# Shaping a minibinder for gamma-DL-glutamyl hydrolase

The surface this binder covers on gamma-DL-glutamyl hydrolase from Hyphomicrobiales consists of several loops beside a strand and a helical stretch. It mixes hydrophobic side chains with histidines and charged residues.

Target sequence: MTWLNRYVGIPFVSRGRTKAGLDCWGLVRLIYAQELGIELPSYGEIAAHDLISVSREVTSGKDGEAWGEVDRHYLRPFDVVVMRYHGSRRIGHVGTVADATTMIHVEEASAAVVVPLAHFTIRERIACFRRHRFLA

Starting minibinder, 83 residues: QKIIVKESGSKFLKNGFIIQPVQESKNSVLILGKNFAIELRIIDNKYYKMYLILEDRTKIDLGFYKTYSEIIKKAKEVFKKLD

Computed backbone of the complex, before any changes:
């Protein structure tokens, strides 16, 4: 997707919410604002566990919820990938589907990059996929 | 993630590599290839241990190194052969 080029290379910044630097949720939020005109909650007030709290909120599917479950075989751009930390079973990371086989994400020690969902080090971390109600 | 992961990641990023932090090993990062990965471990804040991880999870010892220059060179060598 040509829209990916706007984000690739933006550095990881803890609690980052701008093009100068993003955390994992910050990247999702920026993409939704810029590409879809959808303003997602910042969650920037959450303490040192903001990544875990955001991942839990997206996963929980709360009553009247903004996010529905998506089968991995019917992915569309802008679906949210909910992920575990590498080497852990604990949910704590998110990415944005770019196409049926790739996502864009950013995490500590890195920058925003497009990666294959099927890469064995990525696939093992995937917990679920979610779609925003405005995209359903 | 710890400062050690960030410093190692920065060097690899500047050389065009894609990296993934390792939560359970605070002294480790993964450098992602097409269908393989390199695990880089920092030992005693002084040495670098490298492993090649294949898609079937076979882990191959790539050796011990003392400098960033050595580990970047080794990573490029592995990528030239496998990527």
């Amino acid at each position: 997707m040509t829209w990916l080029n706007r984000y690739v290379g933006i550095p990881f910044v803890s609690r980052g919410r701008t093009k100068a630097g993003l955390d994992c949720w910050g990247l999702v939020r920026l993409i939704y604002a810029q590409e879809l005109g959808i303003e997602l909650p910042s969650y920037g007030e959450i303490a040192a566990h903001d990544l875990i709290s955001v991942s839990r909120e997206v996963t929980s599917g709360k009553d009247g919820e903004a996010w529905g479950e998506v089968d991995r075989h019917y992915l569309r751009p802008f679906d949210v990938v909910v992920m575990r930390y590498h080497g852990s079973r604990r949910i704590g990371h998110v990415g944005t589907v770019a196409d049926a086989t790739t996502m864009i994400h950013v995490e500590e020690a890195s920058a925003a990059v497009v990666v294959p969902l099927a890469h064995f080090t990525i696939r093992e971390r995937i917990a679920c996929f979610r779609r925003h109600r405005f995209l359903a | 993630q710890k400062i050690i992961v960030k410093e190692s990641g920065s060097k690899f990023l500047k050389n065009g590599f894609i990296i993934q932090p390792v939560q359970e090993s605070k002294n480790s990062v993964l450098i992602l290839g097409k269908n393989f990965a390199i695990e880089l471990r920092i030992i005693d804040n002084k040495y670098y241990k490298m492993y090649l991880i294949l898609e079937d999870r076979t882990k191959i010892d790539l050796g011990f190194y003392k400098t960033y220059s050595e580990i970047i060179k080794k990573a490029k060598e592995v990528f030239k052969k496998l990527d």

Every structure and every effect on binding described here comes from computational prediction, with nothing measured. Mutations always refer to the binder, and each mutant is built on and compared with the best design so far.

## The binder's first helix and nearby loops

What does L13Y/P21N do, where Leu13 rests on target Ser110 and Pro21 on target Glu107?

Prediction: The pair is predicted to diminish binding. No reliable bound arrangement emerges, and the two effects cannot be separated.

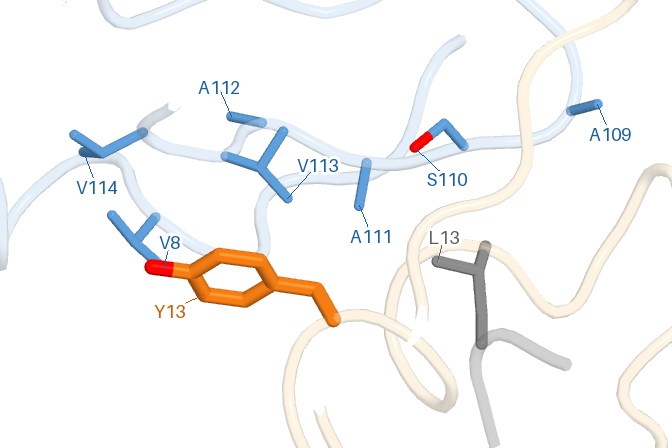
L13Y, overlaid on the earlier pose near target Ser110 and Ala111, with the old side chain gray, the new one orange and target residues blue. In every panel, a dashed line is a polar contact in that particular model; the description keeps to bonds found in a majority of the models.

What about L13K alone, replacing the same leucine against target Ser110?

Prediction: The predicted effect is negative. The binder's placement is uncertain, but this spot may prefer a hydrophobic side chain to a charge.

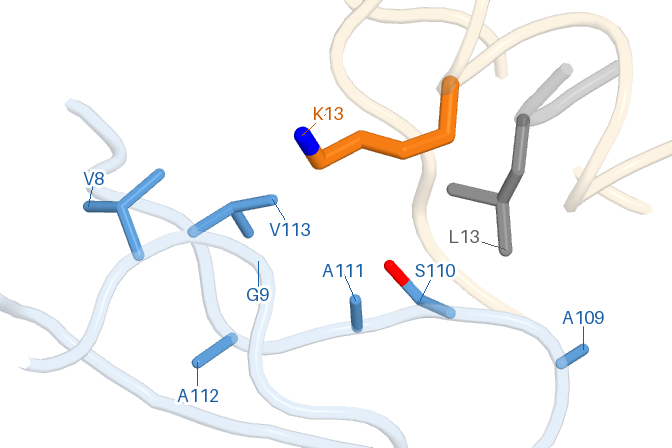
L13K beside target Ser110 and Ala111.

How does L30P/E55K fare, given that Leu30 touches target His86 and Thr121, and Glu55 touches target Phe120?

Prediction: This mutant is predicted to bind worse and has no dependable pose. Proline may disrupt the first strand, or the charge reversal may be responsible.

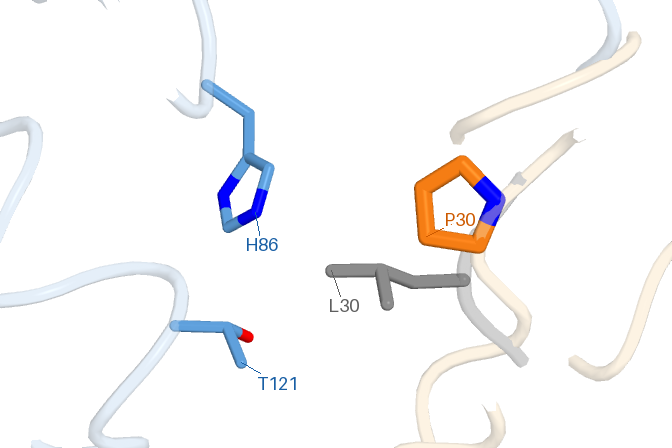
L30P, overlaid on the earlier pose near target His86 and Thr121.

Binder Gln20 hydrogen-bonds to target His86 and Arg125, and the binder's Gly33 backbone to target His119. What follows from Q20S/G33H?

Prediction: A weaker binder is expected, with its position unresolved. Serine may be too short for glutamine's bonds, or histidine may crowd the glycine's loop.

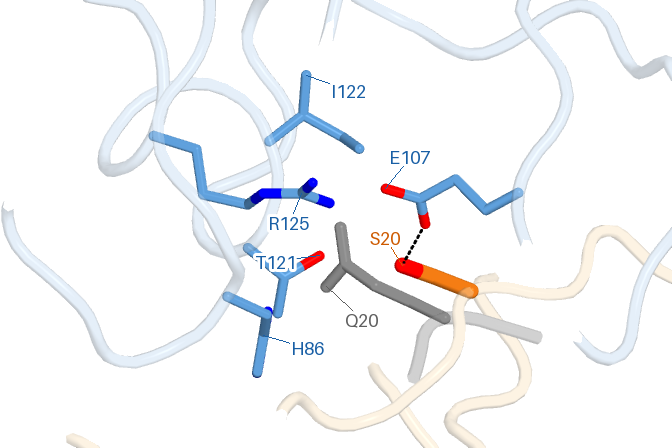
Q20S near target His86 and Arg125.

## The binder loop facing target His86 and Arg125

What happens when V22F replaces the valine lying against target His86?

Prediction: The mutation is predicted to boost binding and is kept. Phe22 still meets target His86, perhaps offering its ring a broader surface. Binder Pro21 gains contact with target Ala109, although some packing elsewhere is lost.

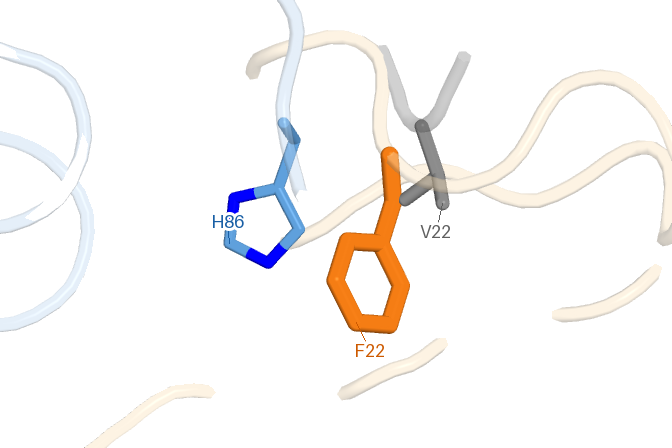
V22F beside target His86.

Binder Ile19 now touches target Ala109, Gln20 hydrogen-bonds to target Thr121 and Arg125, and Arg57 forms a salt bridge with target Glu124. What does I19P/Q20F/R57Y do?

Prediction: The combination is predicted to be beneficial and carries forward. Phe20 nestles among target Met83, His93, Met103, His105, Val115, Ile122 and Arg125. Pro19 meets target Ser110, and Tyr57 lies against target His86, Phe120 and Thr121. Burying the phenyl ring plausibly helps, but no mutation is isolated.

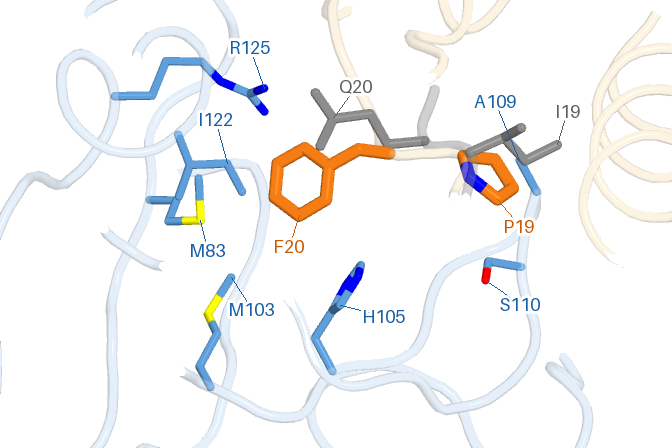
Q20F and I19P among target Met83, Met103, His105, Ser110 and Ile122.

What is the effect of S8T/F20Y, which alters that phenylalanine and a serine with no lasting target contact?

Prediction: It is predicted to diminish binding greatly. Tyr20 hydrogen-bonds to target Arg125 and touches target His105, Thr121 and Ile122, but leaves the methionines. Thr8 finds no steady partner. The added hydroxyl may shift the loop, since binder Pro21 loses its backbone bond to target Arg125.

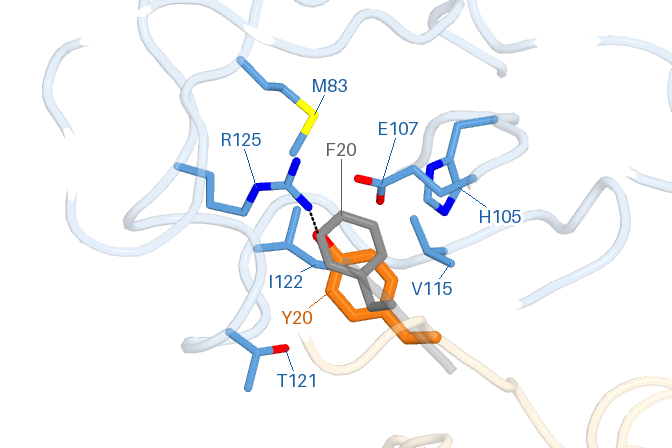
F20Y near target His105, Thr121, Ile122 and Arg125.

## Around target Ala109 and His119

Binder Gly9 only grazes target Ala109, as binder Lys34 does target His119. How does G9L/K34Y fare?

Prediction: A much weaker binder is expected, without a settled pose. There may be too little room for added bulk at either site.

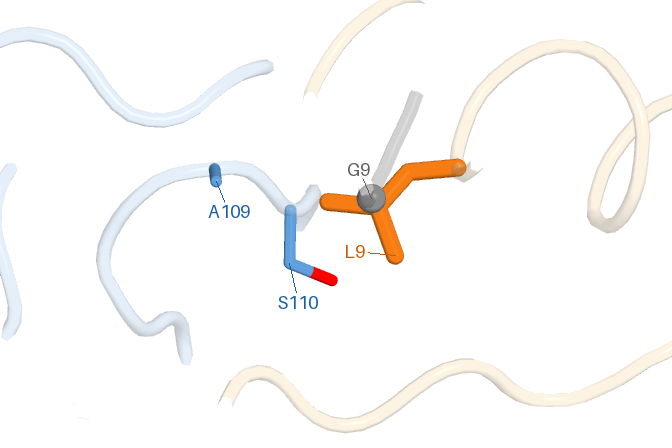
G9L beside target Ala109 and Ser110.

What about L13K/F20L/L32K, when Leu13 touches target Ser110 and Ala111, Phe20 sits by the target's methionines, and Leu32 touches target Val115 and His119?

Prediction: The predicted effect is strongly negative, and the binder cannot be placed reliably. L13K is already unfavorable alone, and losing the ring or adding another charge may compound it.

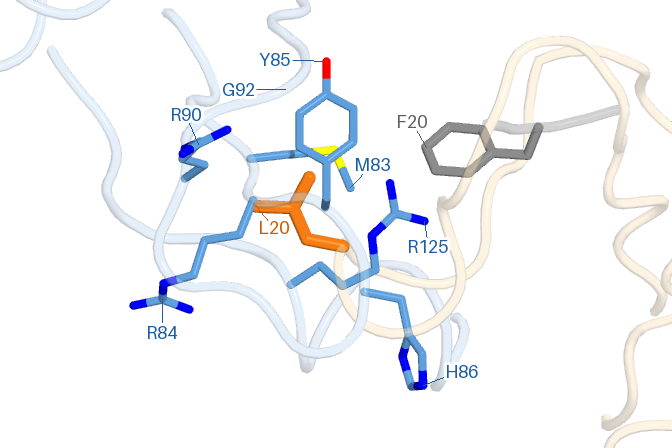
F20L, overlaid on the earlier pose near target Met83, His86 and Arg125.

Binder Pro21 contacts target His93 and Glu107 and makes a backbone hydrogen bond to target Arg125, while binder Leu30 rests on target Thr121. What does P21D/L30G bring?

Prediction: This mutant is predicted to bind better and becomes the best design so far. Asp21 hydrogen-bonds to the backbone of target Glu108 and Ala109, and its own backbone bonds to target Glu107. These bonds may outweigh repulsion from that glutamate, though either mutation could drive the gain. Gly30 has no stable contact. Binder Leu32 gains target Ile122, and binder Phe20 exchanges target Met83, Met103 and His105 for Thr121.

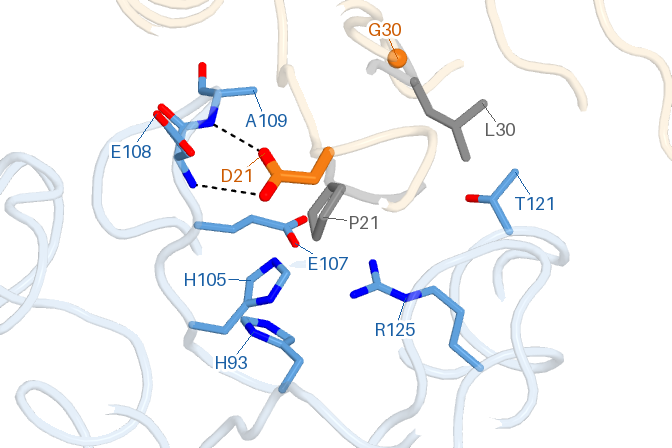
P21D and L30G with target Glu107, Glu108, Ala109 and Thr121.

What if D21W/G33K replaces that aspartate and the glycine whose backbone bonds to target His119?

Prediction: The pair is predicted to be highly deleterious. Trp21 touches target His86, Glu108 and Ala109 and makes a backbone bond to the histidine, but the aspartate's bonds vanish. Lys33 only brushes target His119, whose backbone-mediated bond passes to binder Lys34. The new contacts apparently cannot replace the old ones.

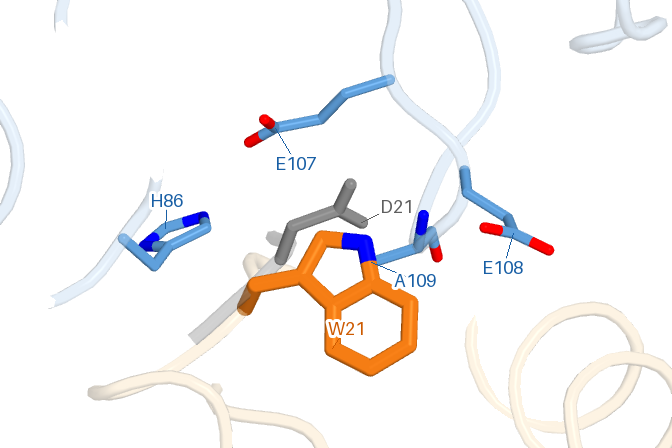
D21W among target His86, Glu107, Glu108 and Ala109.

How does S10W/L32H fare, with Ser10 skimming target Ala109 and Leu32 seated on target Val115, His119 and Ile122?

Prediction: It is predicted to bind far worse, with no clear docking position. Histidine may be too polar for the leucine's patch, or tryptophan too large for the serine's place.

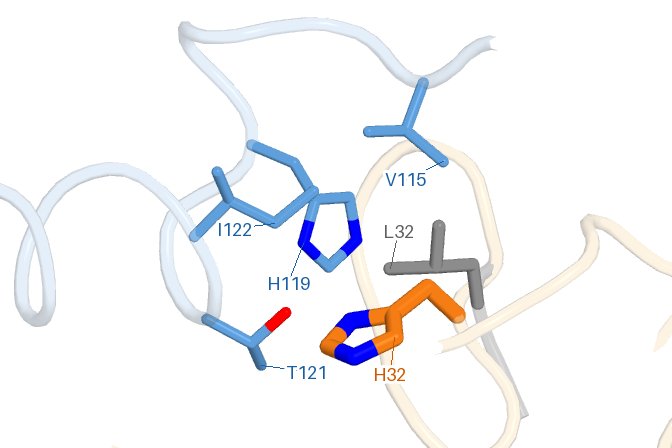
L32H, overlaid on the earlier pose near target Val115, His119 and Ile122.

## Beside target Thr121

Binder Phe20 now leans on target Thr121, and binder Gln23 hardly reaches target His86. What does F20Y/Q23K do?

Prediction: It is predicted to diminish binding sharply. Tyr20 hydrogen-bonds to target Arg125 and the backbone of target Thr121, while Lys23 stays marginal. Binder Asp21 loses its backbone bond to target Glu107, again suggesting that tyrosine displaces its neighbor.

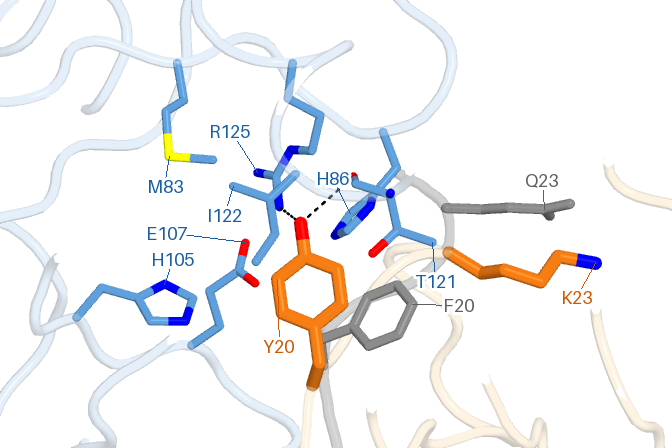
F20Y and Q23K near target His86, Thr121 and Arg125.

And F20A/F36P, which changes the same ring along with Phe36, whose backbone bonds to target His119?

Prediction: This is expected to be a far weaker binder, and its pose is uncertain. Alanine offers little packing surface and proline has no backbone hydrogen to donate, so either could matter.

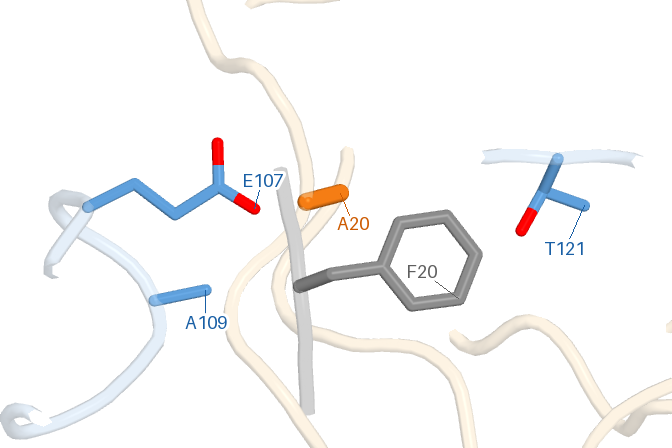
F20A, overlaid on the earlier pose near target Glu107, Ala109 and Thr121.

## The binder's first helix and third strand

Binder Lys6 hydrogen-bonds to the backbone of target Phe12, Leu13 touches target Ala111, and Leu54 grazes target Phe120. What comes of K6F/L13F/L54N?

Prediction: The predicted effect is strongly negative, with no trustworthy complex to inspect. Phenylalanine cannot supply lysine's hydrogen bond, which is one possible cause.

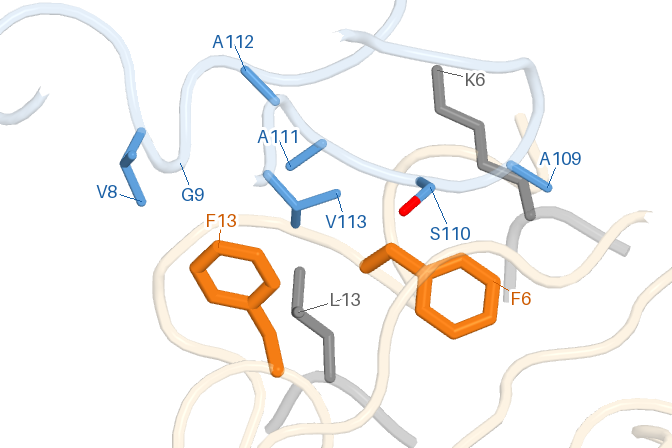
L13F and K6F near target Val8, Ser110 and Ala111.

What does S8T/Y48L do, when neither Ser8 nor Tyr48 consistently touches the target?

Prediction: The pair is predicted to boost binding and is kept. Neither new residue makes steady contact, but binder Val5 gains target Glu108 and binder Glu24 hydrogen-bonds to target Ser88. Contacts at the mutated sites do not explain the gain, which may be indirect.

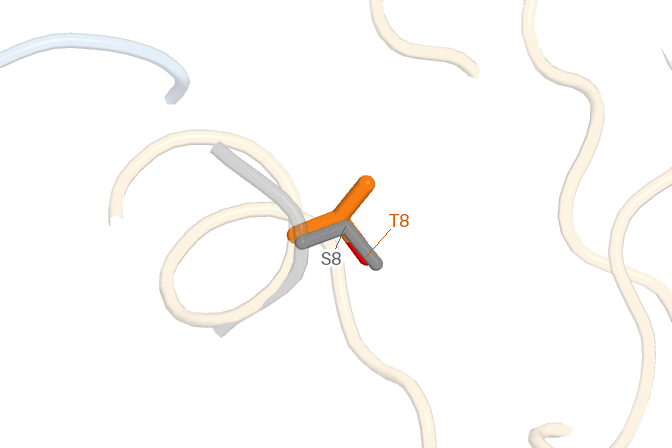
S8T, with no target residue close enough to be drawn.

## The interface as a whole

The best design overall carries S8T/I19P/Q20F/P21D/V22F/L30G/Y48L/R57Y. It is predicted to bind far better than the start, and its interface is modelled with confidence.

Final sequence: QKIIVKETGSKFLKNGFIPFDFQESKNSVGILGKNFAIELRIIDNKYLKMYLILEDYTKIDLGFYKTYSEIIKKAKEVFKKLD

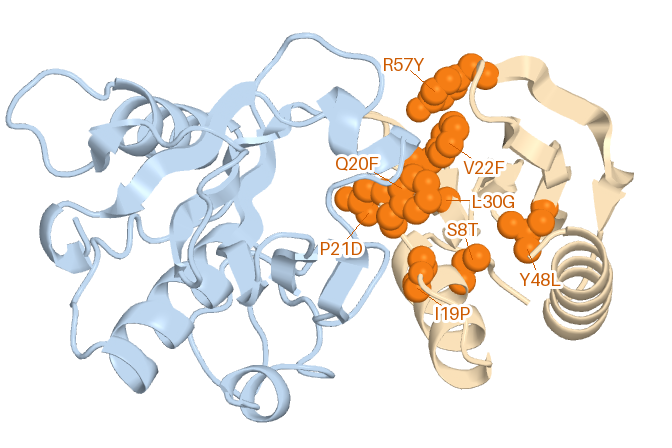
The final complex, with the target pale blue, the binder pale orange and side chains that differ from the start as orange spheres.

The predictions favor a binder loop with Pro19 against target Ala109 and Ser110, Phe20 on target Thr121, Asp21 bonding to the target's Glu107 to Ala109 loop, and Phe22 on target His86. Of these, only the aromatic ring at 22 shows a predicted benefit on its own.

Around that loop, they favor leucine at 13 against target Ala111 and at 32 against target Val115, His119 and Ile122. The best design also keeps Lys6 bonded to the backbone of target Phe12, and the Gly33 and Phe36 backbones bonded to target His119. Binder Ile53, Glu55 and Tyr57 cover target Phe120, while binder Glu24 pairs with target Arg90.

The predictions disfavor lysine at binder position 13. On the less certain evidence of combined mutations, they also argue against aromatic residues at 13, tyrosine or smaller side chains in place of Phe20, tryptophan at 21, polar residues at 32, bulk at 9, 10 or 33, and proline at 30 or 36.